Side-chain swaps in an antibody Fv against a Sphingomonadales toxin

Target, a toxin from Sphingomonadales (possibly one domain of it): MTVAVSFATAAERDLAEISTYTEAEWGASQAKAYLLAIADAIDRIAAFPGIGSPINDVRSGYRKFRVESHNLYYRHRGTGIEIVRILHQRADHSPKL

Starting Fv, numbered sequentially along each chain: VH: EVQLEQSGAELMKPGASVKISCKATGYTVGFTRFEWIKQRPGHSLEWIGEILPIFGKAYYNEKVKGKVTFTADASSNTAYMQLSSLTSEDSAVYYCARTNRTIDYWGQGTTLTVSS VL: DIELTQSPATLSVTPGDSVSLSCRASQSVGSYLHWYQQKSHESPRLLIKYASELESGIPSRFSGSGSGTDFTLSINSVETEDFGVYFCQQSFALPPTFGGGTKLDIK

Co-folded model of the target and the binder:
Amino acid sequence: MTVAVSFATAAERDLAEISTYTEAEWGASQAKAYLLAIADAIDRIAAFPGIGSPINDVRSGYRKFRVESHNLYYRHRGTGIEIVRILHQRADHSPKL
Amino acid sequence: EVQLEQSGAELMKPGASVKISCKATGYTVGFTRFEWIKQRPGHSLEWIGEILPIFGKAYYNEKVKGKVTFTADASSNTAYMQLSSLTSEDSAVYYCARTNRTIDYWGQGTTLTVSS
Amino acid sequence: DIELTQSPATLSVTPGDSVSLSCRASQSVGSYLHWYQQKSHESPRLLIKYASELESGIPSRFSGSGSGTDFTLSINSVETEDFGVYFCQQSFALPPTFGGGTKLDIK
Repeated sequence: MTVAVSFATAAERDLAEISTYTEAEWGASQAKAYLLAIADAIDRIAAFPGIGSPINDVRSGYRKFRVESHNLYYRHRGTGIEIVRILHQRADHSPKL
Repeated sequence: EVQLEQSGAELMKPGASVKISCKATGYTVGFTRFEWIKQRPGHSLEWIGEILPIFGKAYYNEKVKGKVTFTADASSNTAYMQLSSLTSEDSAVYYCARTNRTIDYWGQGTTLTVSS
Repeated sequence: DIELTQSPATLSVTPGDSVSLSCRASQSVGSYLHWYQQKSHESPRLLIKYASELESGIPSRFSGSGSGTDFTLSINSVETEDFGVYFCQQSFALPPTFGGGTKLDIK
């Protein structure tokens, strides 16, 4: 079976907010490029789930991976990957995880 | 049927450069990655790196930094690996392979021999 | 890099024997451990993915087990076409790495 990628409801909302913000600030072309960069990062995480940095001191079993100006927060679920949050690198992450 | 066809064997002199090709057929190239793997005689397999052709984005093993350049032509479903400043250490069989979360299809290999 | 250590280096058996090949990782790779077969003068062939999932088209006499650092490839009733070299590979961390291989020889 292929490694499954799933999104927590909060991560789906994060992605929608990123899409809306980047389109408003930079236009549709740049928003598309930004979202494709995020998609590429997610594919790399699914292929090599250890590439993110562990954040066990904040939440056990979670990792983060930087893409553009955001961090992808994820964990293993069985043989799959769950994207838990997609937060701006300057955001206060502790309460949101 | 997925197939990866690599260019033929190469006999090269030290200091030269060589470009190995890998043509994919039997699937849509877009979102799959091409892996490049080296196997020296009597040694295990060593990952050289990968390229995602749709974005032209390449990732390299740090051990080959400056030695290897990946390119791709998405319109012809072909990936390329160029090795520069060849030495006898570069003599090996080079495989291209497809990754769909695992390395599931391999090319036939390209034997490179570097001798003075 | 995550080092994968395979043992034994060579295993000599008679067709019909059952065998187990070991792969040990220098640190946990979870279930991100895959097994390949390479016959003489051929490219590698994926057998087992994610420690225990049999790749489509691979005979059911092959099976995999383990997680974390210790993994096993089992071949139930070895056939003559099974002789060759077997490699484990981890895809947990970059760079992905391969074990040194176990050669399965006819006795």

All structures here are computed, and every verdict on binding comes from a prediction about the interface rather than a measurement.

Problem: How does light Tyr32Gln, in CDR-L1, compare with the starting design?

Solution: It is predicted to bind worse. Tyr32 packs against target Pro49 and His76 and hydrogen-bonds to the backbone of target Thr79. The mutant cannot be placed reliably, but glutamine plausibly lacks the ring's broad packing surface.

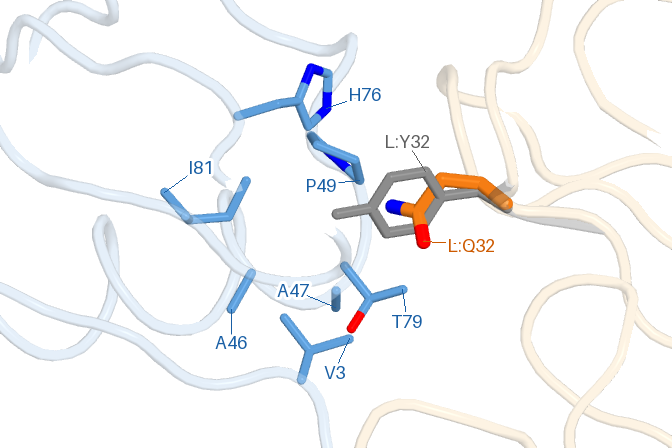
Light Tyr32Gln overlaid on the earlier pose near target Pro49, His76 and Thr79, with the old side chain gray, the new one orange and the target blue. These views use one predicted model apiece and draw its polar contacts as dashes; the text counts only contacts that most of the models share.

Problem: What does heavy Tyr59Arg do in CDR-H2?

Solution: The swap is predicted to impair binding. Tyr59 hydrogen-bonds to target Asp40 and lies against target Arg44, both helical residues. The mutant's pose is uncertain; arginine could suit the aspartate, but may be repelled by Arg44.

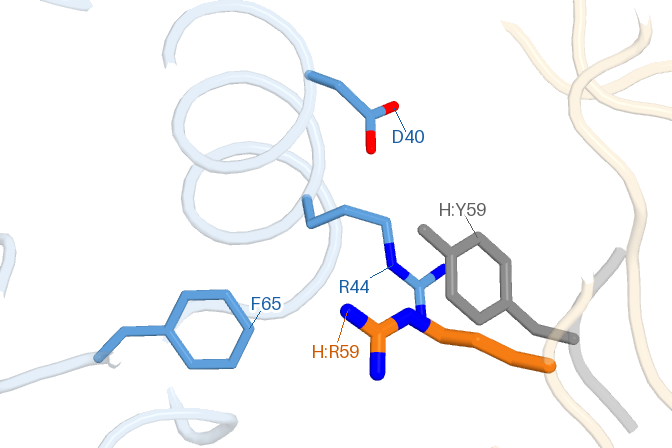
Heavy Tyr59Arg beside target Asp40 and Arg44.

Problem: How does light Leu94Ala, in CDR-L3, fare?

Solution: It is a poorer predicted binder. Leu94 covers Phe48 and Ile51, a hydrophobic patch on a target loop. No dependable pose emerges, though a lone methyl probably covers too little of it.

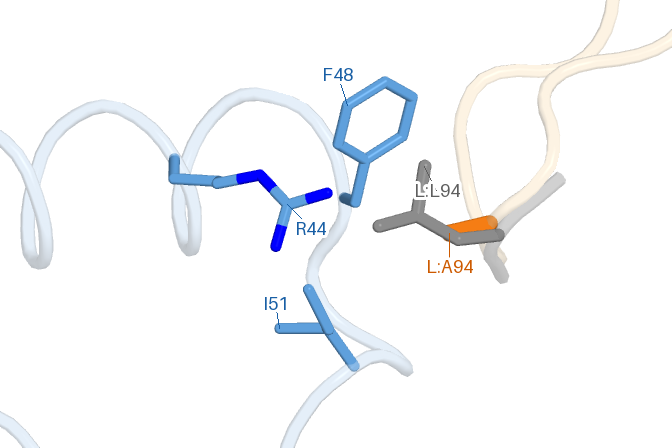
Light Leu94Ala with target Phe48 and Ile51.

Problem: What follows from light Ser91Phe, also in CDR-L3?

Solution: This mutant is predicted to bind more weakly. Ser91 sits against target Phe48, where a ring might add packing but might also crowd the site. Without a trustworthy pose, crowding remains a guess.

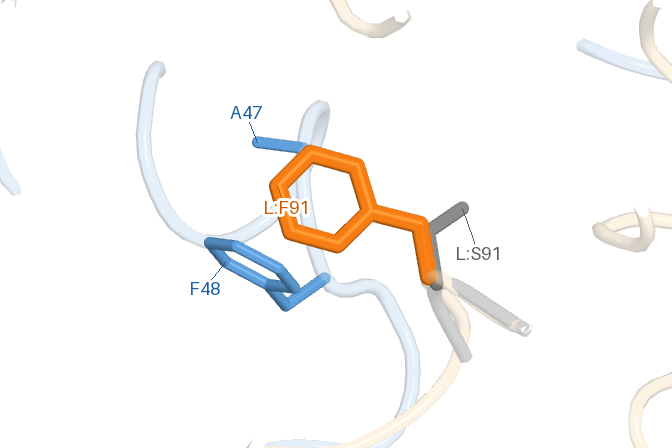
Light Ser91Phe overlaid on the earlier pose near target Ala47 and Phe48.

Problem: What is the effect of light Leu94Pro?

Solution: It is predicted to be beneficial and becomes the incumbent. Proline keeps leucine's packing on target Phe48 and Ile51, and may also stiffen the loop. Elsewhere, light Tyr32 gains a hydrogen bond to target His76, while light Phe92 loses contact with target Pro49.

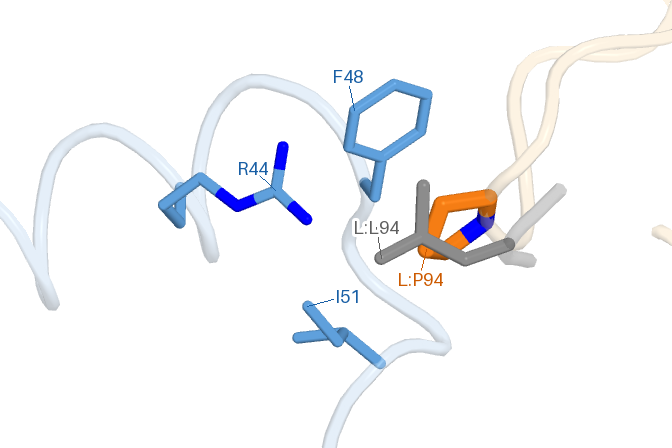
Light Leu94Pro with target Phe48 and Ile51.

Problem: How does heavy Tyr59Val compare with the incumbent?

Solution: It is predicted to bind far worse. Valine cannot reproduce tyrosine's hydrogen bond to target Asp40 and is probably too short to lie along target Arg44. The mutant's placement is unresolved, so this rests on chemistry alone.

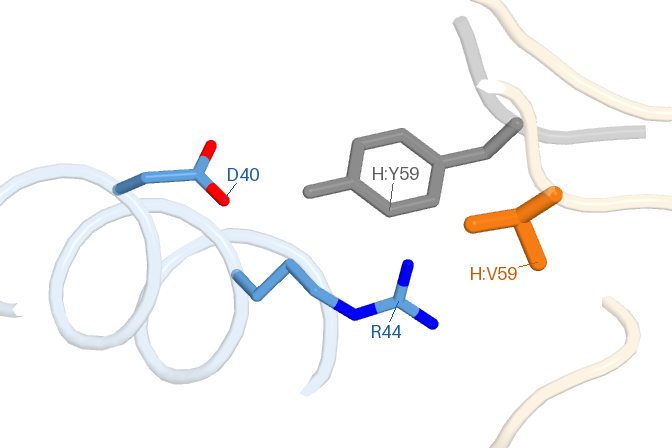
Heavy Tyr59Val beside target Asp40 and Arg44.

Problem: What happens with light Ser91Thr?

Solution: The swap is predicted to improve binding and is kept. In this background, serine and threonine both only graze target Ala47, Phe48 and Pro49. Heavy Arg101 gains packing on target Val3, while heavy Lys57 loses its salt bridge to target Asp40. These contacts do not clearly explain the gain.

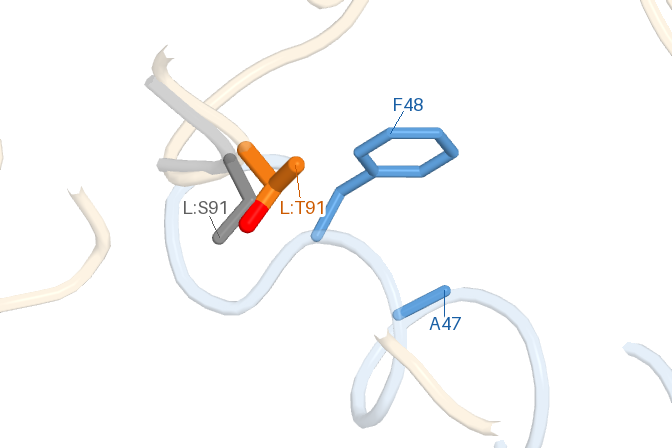
Light Ser91Thr near target Ala47 and Phe48.

Problem: How does light Ala93Val, in the same loop, affect binding?

Solution: The mutant is predicted to bind more tightly and becomes the incumbent. Alanine merely brushes target Phe48 and Gly50, whereas valine packs on Gly50, and light Phe92 regains target Pro49. Glycine leaves its backbone accessible, and the larger side chain seems to fill the space over it.

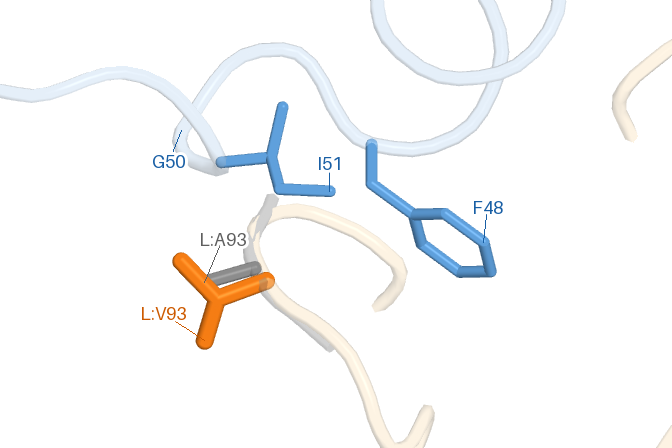
Light Ala93Val with target Phe48, Gly50 and Ile51.

Problem: What does light Thr91Tyr do?

Solution: It is predicted to be deleterious. Tyrosine packs on target Ala47 and Phe48, which threonine hardly reaches. However, heavy Arg101 loses its salt bridge to target Asp43 while picking up target Ala4. As suspected for phenylalanine, a ring here may disturb the surrounding fit.

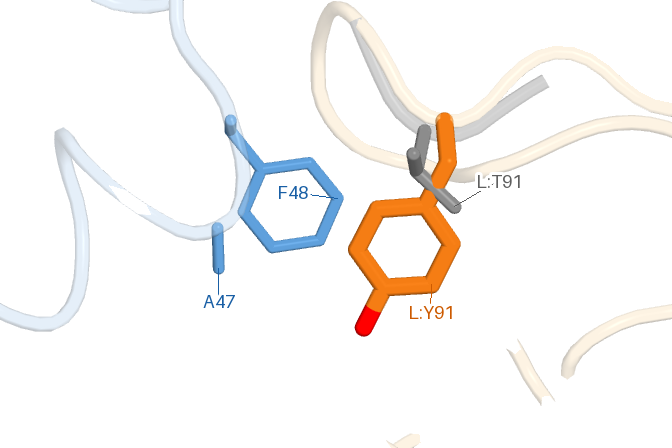
Light Thr91Tyr near target Ala47 and Phe48.

Problem: What comes of heavy Tyr59Asp?

Solution: This is a much poorer predicted binder. Aspartate forms a salt bridge with target Arg44, and heavy Arg33 gains one with target Asp40. But tyrosine's hydrogen bond and packing vanish, and heavy Phe55 loses target Ala39 and Asp43. Together with arginine and valine, this suggests that charge or hydrophobicity alone cannot replace a hydroxyl-bearing ring.

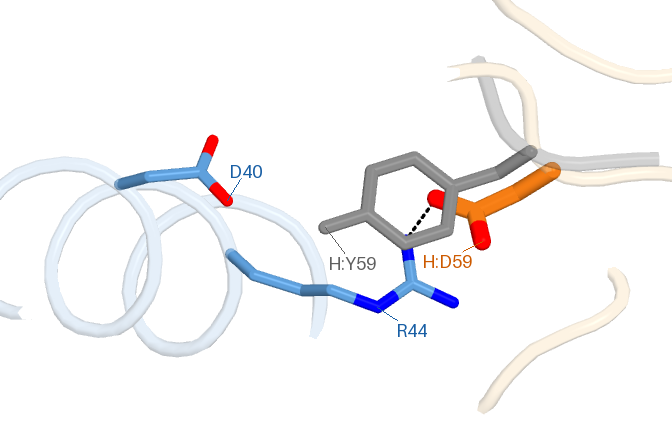
Heavy Tyr59Asp beside target Asp40 and Arg44.

Problem: How does heavy Arg33Leu, in CDR-H1, fare?

Solution: It is predicted to impair binding severely. Arg33 forms a salt bridge with target Asp43 in the incumbent. The mutant has no reliable pose, but leucine would presumably leave that carboxylate short of a charged partner.

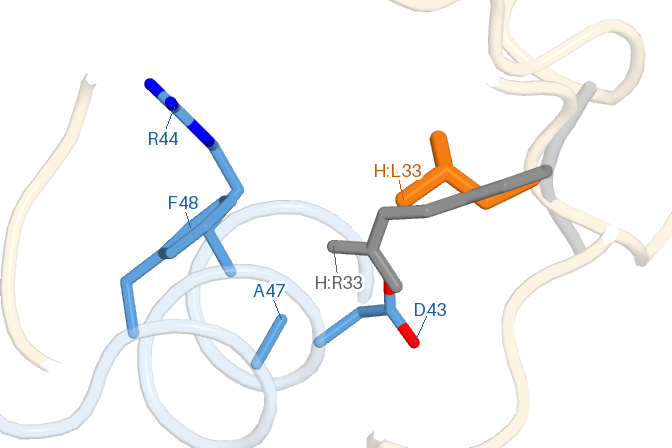
Heavy Arg33Leu overlaid on the earlier pose near target Asp43 and Arg44.

Problem: What is the effect of heavy Arg101Thr, in CDR-H3?

Solution: The mutant is predicted to bind better and is carried forward. Arginine packs on target Val3 and Ala46 and pairs with target Asp43; threonine packs on target Thr2 and Val3. Heavy Thr99 now packs on target Met1 and hydrogen-bonds to its backbone, and light Tyr32 reaches target Val3. The shorter side chain may let the target's N-terminus settle closer, while heavy Arg33 still serves Asp43.

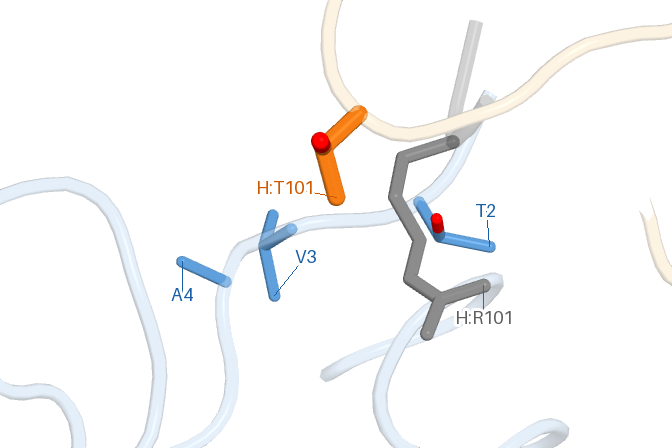
Heavy Arg101Thr, with the old binder overlaid on the new pose, near target Thr2, Val3 and Ala4.

Problem: How does light Tyr32Ser compare with the incumbent?

Solution: It is predicted to bind more weakly. Tyr32 now spans target Val3, Pro49 and His76 and hydrogen-bonds to the histidine, whereas serine only skims Pro49. As with glutamine, a polar group without the ring appears insufficient.

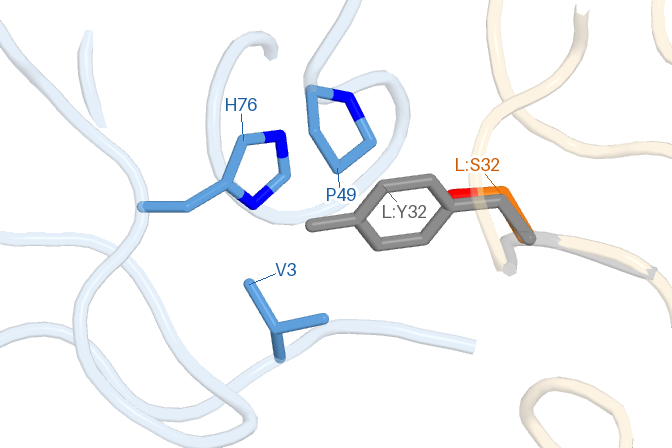
Light Tyr32Ser with target Val3, Pro49 and His76.

Problem: What follows from light Pro94Asn?

Solution: The swap is predicted to be strongly deleterious. Proline packs on target Phe48 and Ile51, which are poor partners for a polar amide. The mutant's pose is in doubt, but the series suggests a need for more nonpolar surface than asparagine or alanine offers.

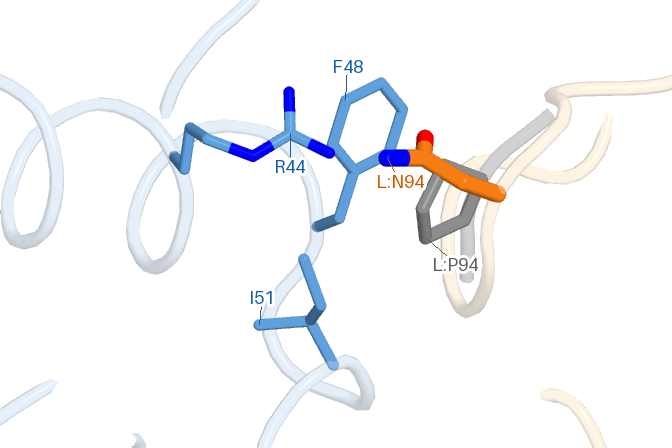
Light Pro94Asn overlaid on the earlier pose near target Phe48 and Ile51.

Problem: What happens with the reversion light Thr91Ser?

Solution: It is predicted to bind worse. Both residues make only glancing contact with target Ala47, Phe48 and Pro49, but with serine, heavy Thr101 loses target Thr2 and Val3. Threonine is thus preferred in both backgrounds, perhaps because its methyl supports neighbouring loops.

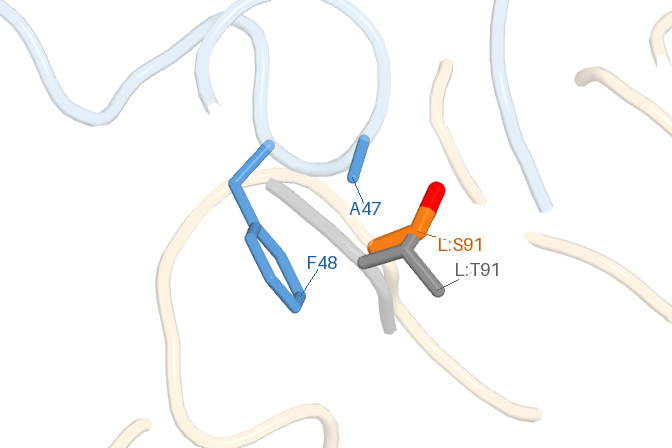
Light Thr91Ser near target Ala47 and Phe48.

Problem: What does heavy Thr99Ser do in CDR-H3?

Solution: It yields a poorer predicted binder. Thr99 packs on target Met1 and hydrogen-bonds to its backbone, while serine holds no lasting target contact. Heavy Thr101 also loses target Thr2 and Val3, and light Tyr32 loses Val3. The methyl apparently helps hold the target's N-terminus in place.

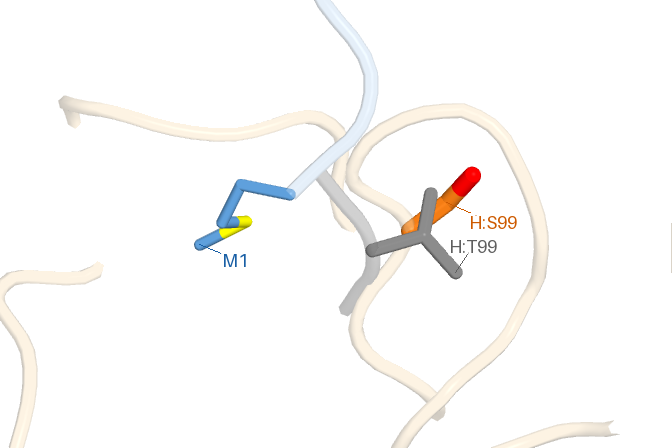
Heavy Thr99Ser near target Met1.

The best design overall carries light Ser91Thr + Ala93Val + Leu94Pro and heavy Arg101Thr. It has a confidently modelled interface and is predicted to bind far better than the start.

Its sequence: VH: EVQLEQSGAELMKPGASVKISCKATGYTVGFTRFEWIKQRPGHSLEWIGEILPIFGKAYYNEKVKGKVTFTADASSNTAYMQLSSLTSEDSAVYYCARTNTTIDYWGQGTTLTVSS VL: DIELTQSPATLSVTPGDSVSLSCRASQSVGSYLHWYQQKSHESPRLLIKYASELESGIPSRFSGSGSGTDFTLSINSVETEDFGVYFCQQTFVPPPTFGGGTKLDIK

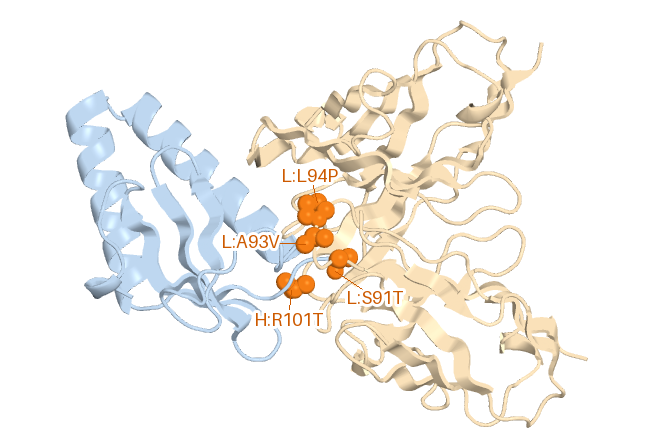
The whole final complex, with the target pale blue, the binder pale orange and the changed side chains as orange spheres.

Along the target helix, the predictions favor arginine at heavy 33 for target Asp43 and tyrosine at heavy 59 for target Asp40 and Arg44. Heavy Glu50 pairs with target Arg44 and heavy Phe55 packs on the helix, though neither is tested by a swap.

At the target's Phe48–Ile51 loop, they favor compact nonpolar side chains: proline at light 94 and valine at light 93, beside the untested light Phe92 and Pro96. Light 91 does best as threonine, and light 32 as a tyrosine spanning target Val3, Pro49 and His76. At the target's N-terminus, they favor threonine at heavy 99 and 101.

The predictions argue against rings at light 91, alanine or asparagine at light 94, serine at light 91 or heavy 99, and giving up either tyrosine or heavy Arg33. Salt bridges need judging case by case: the one gained at heavy 59 does not make up for the lost tyrosine, and the one at heavy 101 can be traded for a closer fit.